The target is a pyocin activator PrtN family protein from Pseudomonadota.

Target sequence: MSISLREAFLDAILDGTLGKGLLVTRQEVIALFPGFSENYKKVFLSNSEMSTATHSPTYKKFTQRVSDGIYRVHPQVLVERLSEREQQLAG

Starting nanobody, numbered sequentially along the chain: QLQLVESGGGLVQAGGSMRLSCAASGSISGYAMGWHRQAPGKQRELVAAINSDTTYYDDSVKGRFTISRDNTKNTVYLQMNSLKVEDTAVYYCARVSYSGGETRYYWGQGTQVTVSS

The two are predicted to dock like this:
């Protein structure tokens, strides 16, 4: 069984191995997740970017661009990931 | 239906300590629990979260606040030390569940914490 890039990414933030607080970079994603294609990693943060109209995170849209290649992760998604992990451990 | 009731809030001087409790009417085992806060005129923000093996803290409270849980009492706690005026807010407990690709929040009614200088 393999985990998704989203799962690996959020787990790395929760474990303290990725990012500076809630700020993460495209370069970090490319460097840290060897099991995913280079092209997928290059676009992961931008493809996860929240709509400017809502400013609310969803399951797949939870980053906000701060500057080129630098994104902030919405903290709500970290709580949601903890809930997902809890369900996965139970199962 | 699940009910969450926060308690332990009140008035405290800056530098002081306070412990919040969140009593659930049902099981918290197998779920993520969180403390959020909302100051007047601001959006509700995550303070701390806990599940069976992980705790998470917002950078503004790391080293000062501690989240813990007692599954046998269905209760979550927030120990707040070295309180600052900017910690003044209504504090809300949440239980977060995930099922079928969807996340669901259950919220408490909140408890006021006021930190005076």
């Amino acid at each position: 069984m393999s985990i998704s890039l989203r799962e690996a990414f959020l787990d790395a933030i929760l474990d303290g191995t990725l990012g500076k607080g809630l700020l993460v970079t495209r370069q970090e994603v490319i460097a840290l997740f060897p099991g995913f294609s280079e092209n997928y990693k290059k676009v992961f943060l931008s493809n996860s970017e929240m709509s400017t109209a809502t400013h609310s995170p969803t399951y797949k849209k939870f980053t906000q661009r701060v500057s080129d290649g630098i994104y902030r992760v919405h903290p709500q998604v970290l709580v949601e990931r903890l809930s997902e992990r809890e369900q996965q451990l139970a199962g | 239906q699940l009910q969450l009731v926060e308690s332990g809030g009140g008035l405290v001087q800056a530098g002081g300590s306070m412990r919040l409790s969140c009593a659930a009417s049902g099981s918290i085992s197998g779920y993520a629990m969180g403390w959020h806060r909302q100051a007047p005129g601001k959006q509700r923000e995550l303070v701390a979260a806990i599940n069976s093996d992980t705790t998470y803290y917002d950078d503004s409270v790391k080293g000062r606040f501690t989240i813990s849980r007692d599954n046998t009492k269905n209760t979550v706690y927030l120990q707040m030390n070295s309180l600052k005026v900017e910690d003044t807010a209504v504090y809300y407990c949440a239980r977060v569940s995930y099922s079928g690709g969807e996340t669901r929040y259950y919220w408490g009614q909140g408890t006021q914490v006021t930190v005076s200088s």

All structures and effects on binding are computed rather than measured.

## Design 1: G30->N

Binder G30, in CDR1, only grazes target E86. Relative to the starting lead, G30->N makes the nanobody a far poorer predicted binder. The variant has no reliable pose, and so slight an original contact does not explain the loss.

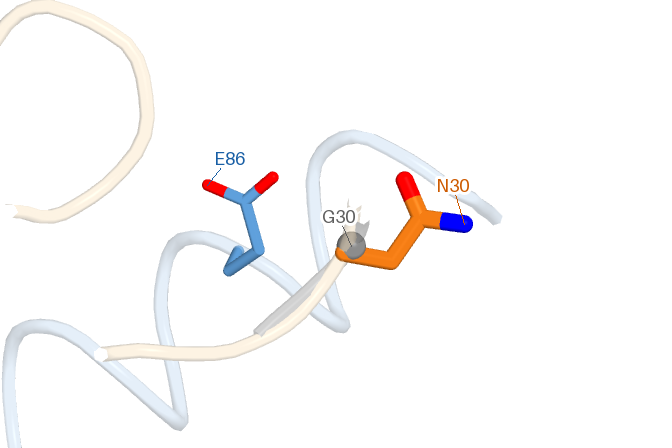
G30->N overlaid on the earlier pose near target E86, with the old side chain gray, the new one orange and target residues blue. The close-ups each come from a single predicted structure, whose polar contacts are dashed; the text follows the consensus of the predictions, so the two can differ.

## Design 2: A32->V

Binder A32, also in CDR1, rests against target L82 and S83. As a result of A32->V, much predicted affinity is lost. The complex cannot be modelled with confidence, perhaps because branched valine needs more room than this helix leaves.

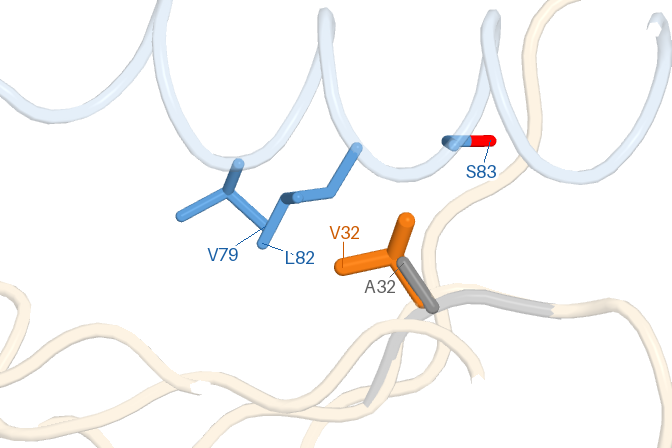
A32->V overlaid on the earlier pose, with target V79, L82 and S83.

## Design 3: N51->G

In CDR2, binder N51 lies against target L82 and hydrogen-bonds to its backbone. The N51->G variant, set against the current lead, is predicted to be a roughly equivalent binder and is not kept. Glycine only brushes target L82 and E86, so the hydrogen bond appears dispensable.

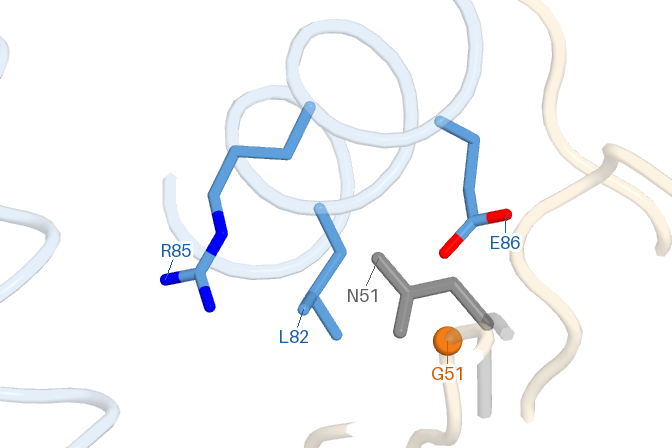
N51->G beside target L82, R85 and E86.

## Design 4: N51->I

Isoleucine takes the place of the same asparagine beside target L82. In a word, the prediction for N51->I is worse, and by a wide margin. No dependable pose emerges. Since glycine is tolerated, branched, nonpolar bulk is a likelier cause than the missing hydrogen bond.

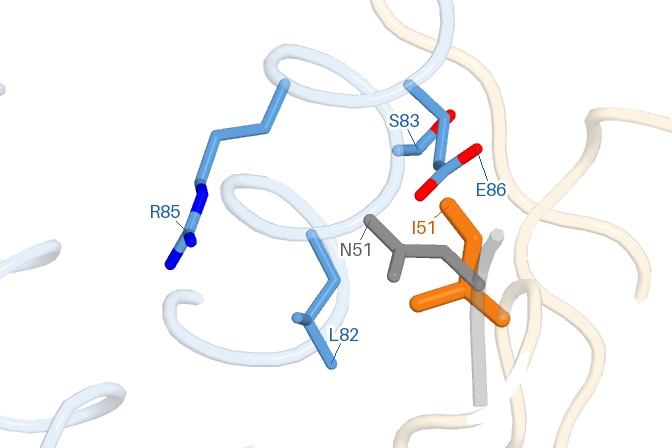
N51->I beside target L82, S83, R85 and E86.

## Design 5: I50->L, S52->R, T54->N

In CDR2, binder I50 grazes target L82, S52 hydrogen-bonds to target E86 through both backbone and side chain, and T54 contacts target L82 and hydrogen-bonds to target R85. Following these replacements, the target is expected to be bound far worse than by the current lead. The pose is uncertain. Disrupted hydrogen bonds are a plausible cause, but no single replacement can be blamed.

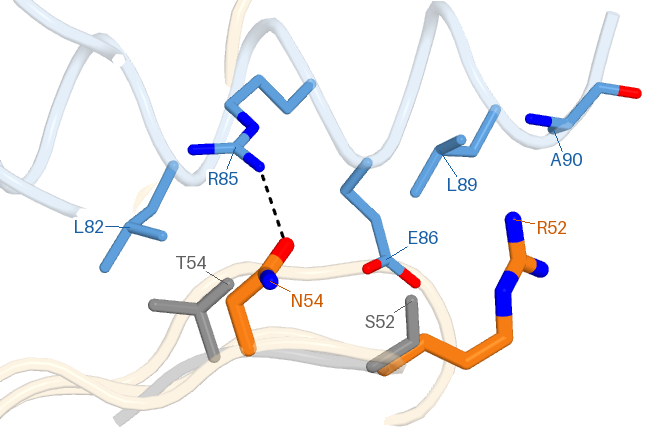
S52->R and T54->N with target L82, R85, E86 and L89.

## Design 6: Y56->K

Binder Y56, in CDR2, sits against target L14 and L78. Versus the current lead, Y56->K is predicted to bind far worse. The variant cannot be placed reliably, and a charged lysine probably suits these two leucines poorly.

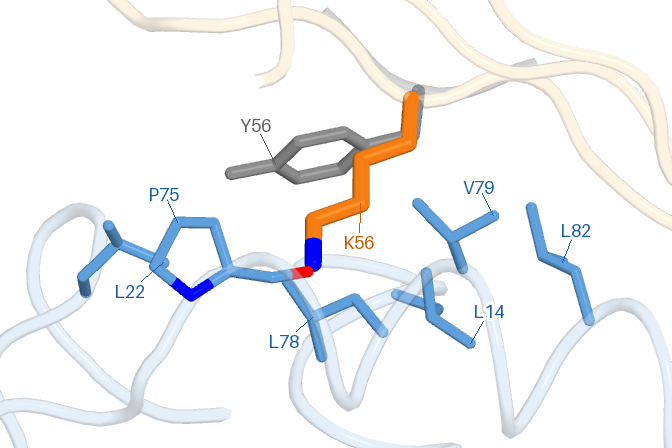
Y56->K overlaid on the earlier pose, with target L14, L22 and L78.

## Design 7: Y56->F

This replacement removes only the hydroxyl from the ring facing target L14 and L78. Relative to the current lead, Y56->F makes the nanobody a better predicted binder, and it is carried forward. F56 keeps both leucine contacts, while binder Y105 gains one with target E80. The nonpolar patch likely prefers a side chain without a polar tip.

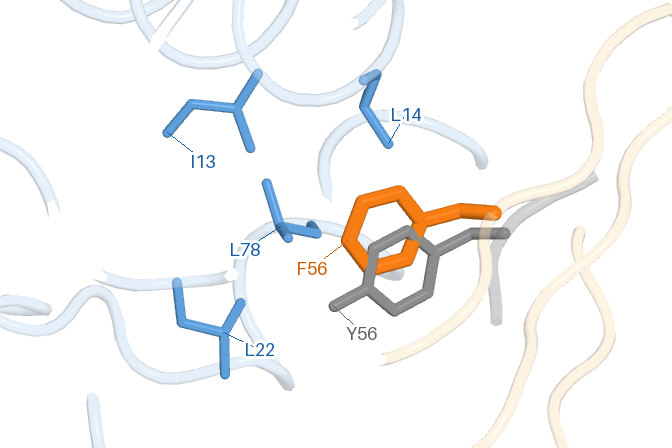
Y56->F among target I13, L14, L22 and L78.

## Design 8: F56->K, T103->V, Y105->F

Binder F56 covers target L14 and L78. In CDR3, T103 touches target E80, and Y105 contacts target Q76 and E80, hydrogen-bonding to the former's backbone. As a result of these replacements, predicted affinity drops sharply. There is no trustworthy pose. Lysine at 56 was already unfavorable alone and may be enough to explain this, leaving the other two effects unknown.

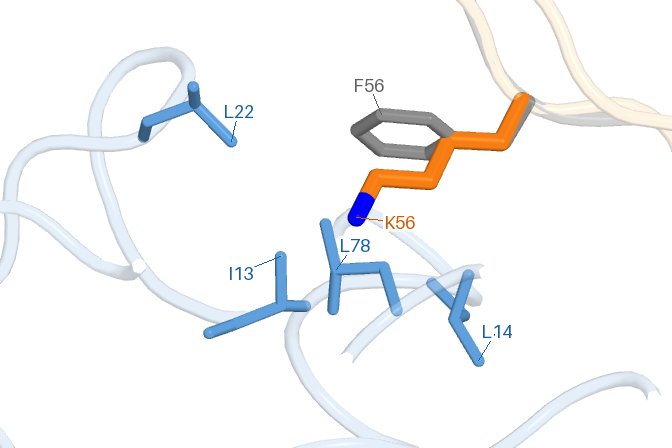
F56->K overlaid on the earlier pose, with target I13, L14, L22 and L78.

## Design 9: Y98->H

Binder Y98, in CDR3, lies on target S83 and E84, with a backbone hydrogen bond to that serine. The Y98->H variant is predicted to bind about as well as the current lead, which stays in place. Histidine keeps both contacts without the hydrogen bond, suggesting that a smaller ring can serve here.

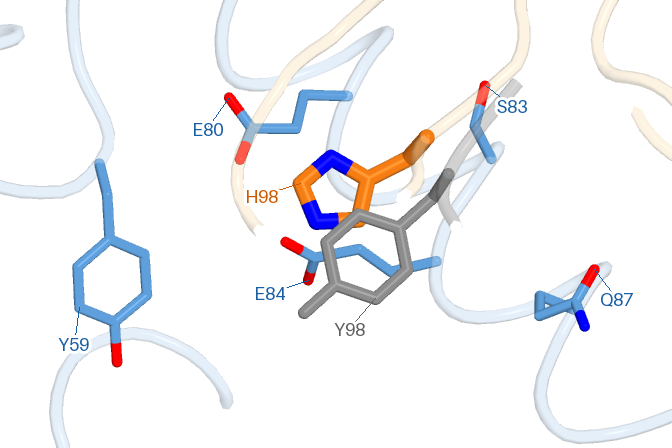
Y98->H near target Y59, S83, E84 and Q87.

## Design 10: Y31->R, A32->L, Y98->K

Binder Y31 skims target E86, A32 meets target L82 and S83, and Y98 meets target S83 and E84. Summed up briefly, the prediction for this trio is much worse. No clear binding mode is found, despite positive charge added near two glutamates. Crowding at position 32 would fit the valine result, though it is not isolated here.

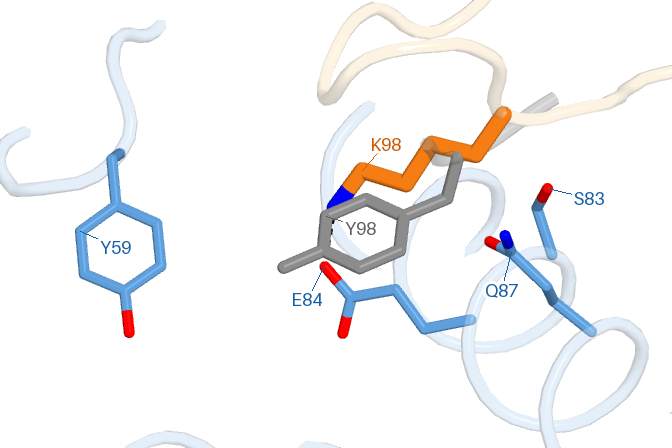
Y98->K near target Y59, S83, E84 and Q87.

## Design 11: G30->Q

Glutamine replaces the CDR1 glycine that lightly touches target E86. Following G30->Q, the target is expected to be bound much worse than by the current lead. The pose is unresolved, as with asparagine. The loop may need glycine's small size or backbone freedom.

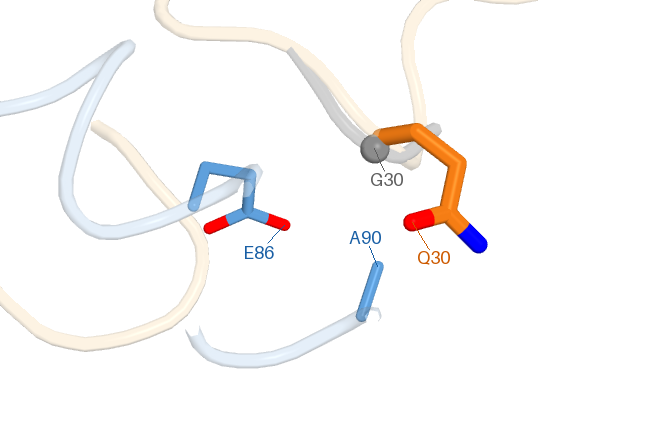
G30->Q overlaid on the earlier pose, with target E86 and A90.

## Design 12: D58->L

Binder D58, in CDR2, makes marginal contact with target L22. Versus the current lead, D58->L is predicted to bind far worse. Pairing two leucines looks reasonable, but no reliable complex results, and the aspartate's faint contact does not show why.

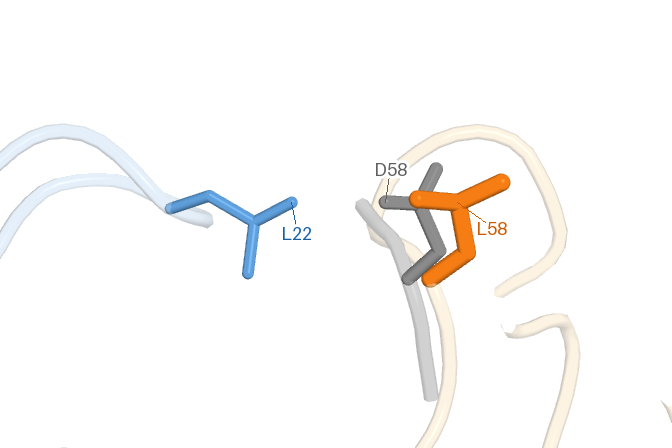
D58->L beside target L22.

## Design 13: D58->S

A small, polar serine replaces the same aspartate near target L22. Relative to the current lead, D58->S makes the nanobody a much poorer predicted binder. Its placement is again uncertain. Leucine and serine both remove a negative charge, which suggests that the carboxylate matters.

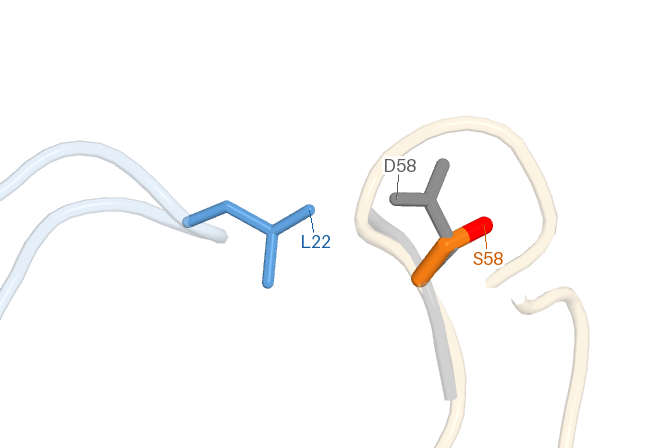
D58->S overlaid on the earlier pose, with target L22.

## Design 14: T103->Y

Binder T103, in CDR3, leans on target E80. As a result of T103->Y, predicted affinity is gained, and this design becomes the current lead, retaining F56. Tyrosine contacts both target E80 and E84 and hydrogen-bonds to the latter. Its longer reach apparently outweighs the loss of backbone hydrogen bonds from binder V96 and Y98 to target S83.

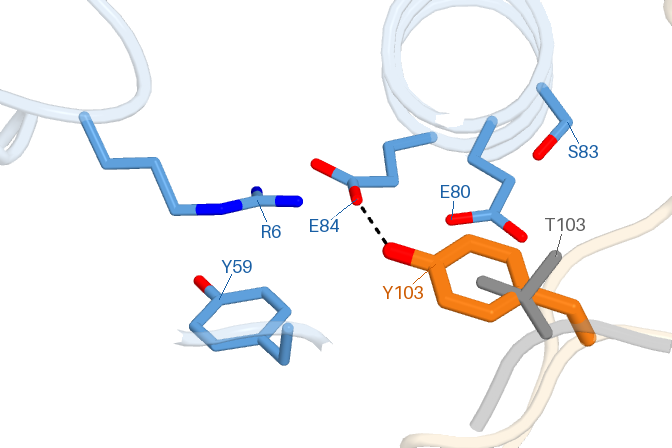
T103->Y with target Y59, E80, S83 and E84.

## Design 15: Y103->V

Binder Y103 spans target E80 and E84, hydrogen-bonding to the second. The Y103->V variant, set against the current lead, is a far weaker predicted binder. Valine reaches only target E80. Binder V96 regains its backbone hydrogen bond to target S83, but this seems not to make up for losing the second glutamate.

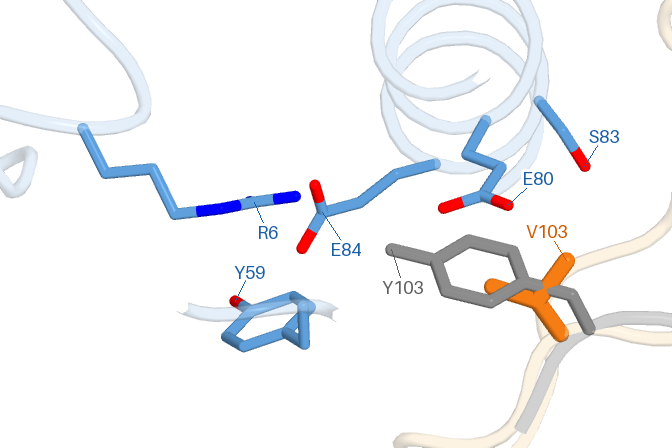
Y103->V with target Y59, E80, S83 and E84.

## Design 16: Y31->T, D53->N, D58->K

All three binder residues make only light contact in the current lead: Y31 with target E86, D53 with target R85 and L89, and D58 with target L22. In short, the predicted result is far worse. The variant lacks a credible pose. Charge reversal at 58 fits the earlier losses there, although the other replacements may contribute.

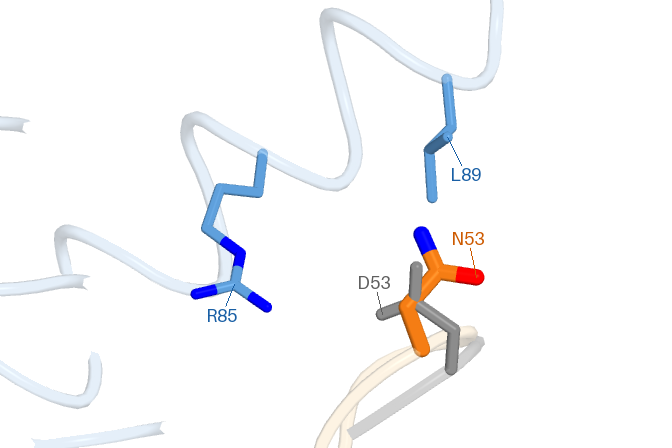
D53->N overlaid on the earlier pose, with target R85 and L89.

## Design 17: A49->Y

Binder A49, in CDR2, just reaches target V79 and L82. Following A49->Y, the target is expected to be bound far worse than by the current lead. No pose is well supported. The space beside alanine is probably too small for an aromatic ring.

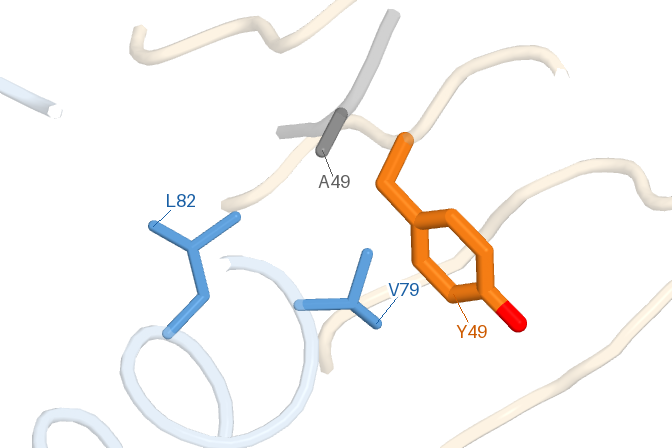
A49->Y beside target V79 and L82.

## Design 18: N51->S, F56->L, Y98->F

Binder N51 contacts target L82 and E86, hydrogen-bonding to the leucine's backbone. F56 covers target L14, L22 and L78, and Y98 lies on target S83 and E84. Versus the current lead, this combination is predicted to bind better, and all three replacements are carried forward.

S51 keeps both neighbors without the hydrogen bond, L56 retains target L14 and L78, and F98 stays on target S83 and E84. Binder D53 now lies near the like-charged target E86. These contacts do not explain the gain, and no one replacement can be credited.

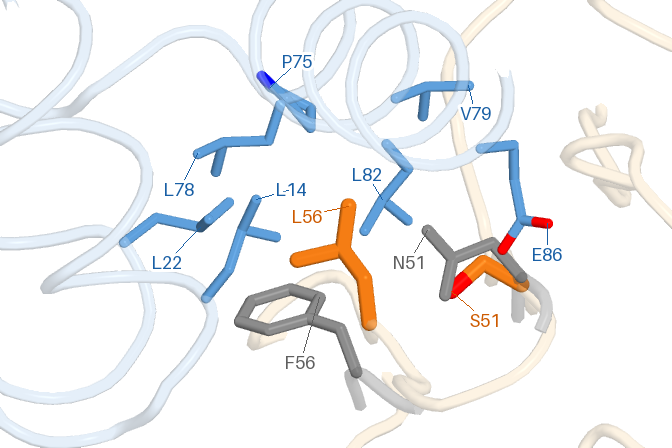
F56->L and N51->S with target L14, L22, L78, L82 and E86.

## Design 19: Y103->S

Serine keeps a hydroxyl but removes the ring with which binder Y103 spans target E80 and E84. Relative to the current lead, Y103->S makes the nanobody a poorer predicted binder, so tyrosine stays. S103 touches only target E80. Binder Y105 loses its contact and hydrogen bond with that glutamate, while binder L56 gains contact with target V79. Serine is probably too short to stand in for tyrosine.

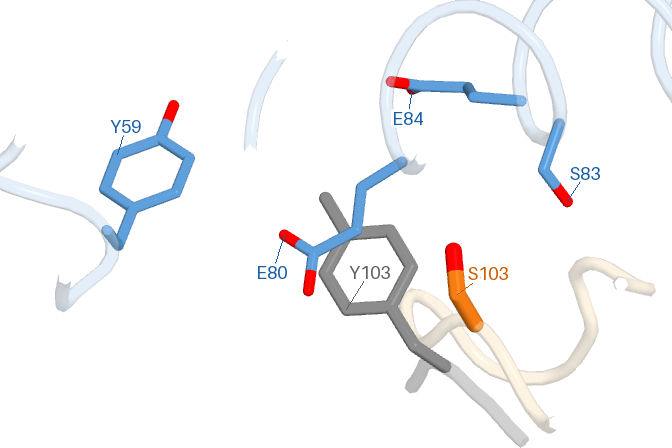
Y103->S with target Y59, E80, S83 and E84.

## What the predictions favor

Design 18 is the best overall and is predicted to bind far better than the start, from which it differs by N51->S, Y56->L, Y98->F and T103->Y.

Final sequence: QLQLVESGGGLVQAGGSMRLSCAASGSISGYAMGWHRQAPGKQRELVAAISSDTTLYDDSVKGRFTISRDNTKNTVYLQMNSLKVEDTAVYYCARVSFSGGEYRYYWGQGTQVTVSS

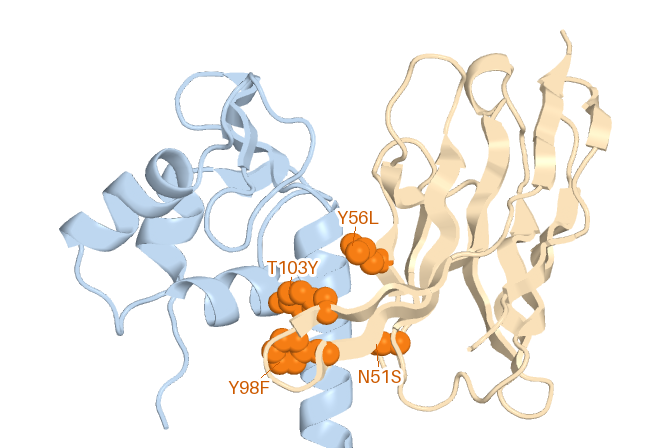
The final complex, with the target pale blue, the binder pale orange and side chains that differ from the start as orange spheres.

The modelled interface follows the target's helical stretch from P75 to E86. Binder A32, L46 and V96 together cover target P75, V79, L82 and S83. Beside them, target L14 and L78 favor a nonpolar residue at binder position 56, either phenylalanine or, in the combination tried, leucine. In CDR3, the predictions favor tyrosine at 103, long enough to hydrogen-bond to target E84 while binder Y105 bonds to target E80. Position 98 accepts several kinds of ring.

Polar contacts surround this core. Binder S52 hydrogen-bonds to target E86, binder D53 and T54 engage target R85, and framework Q43 and D59 hydrogen-bond to target H55 and the target L22 backbone, respectively. In the final model, binder D58 forms a salt bridge with target R72, a possible reason that aspartate is preferred there.

The predictions favor keeping binder G30, A32 and A49 small, with glycine, serine or asparagine at 51. They argue against isoleucine at 51, lysine at 56, short side chains at 103 and removing the negative charge at 58.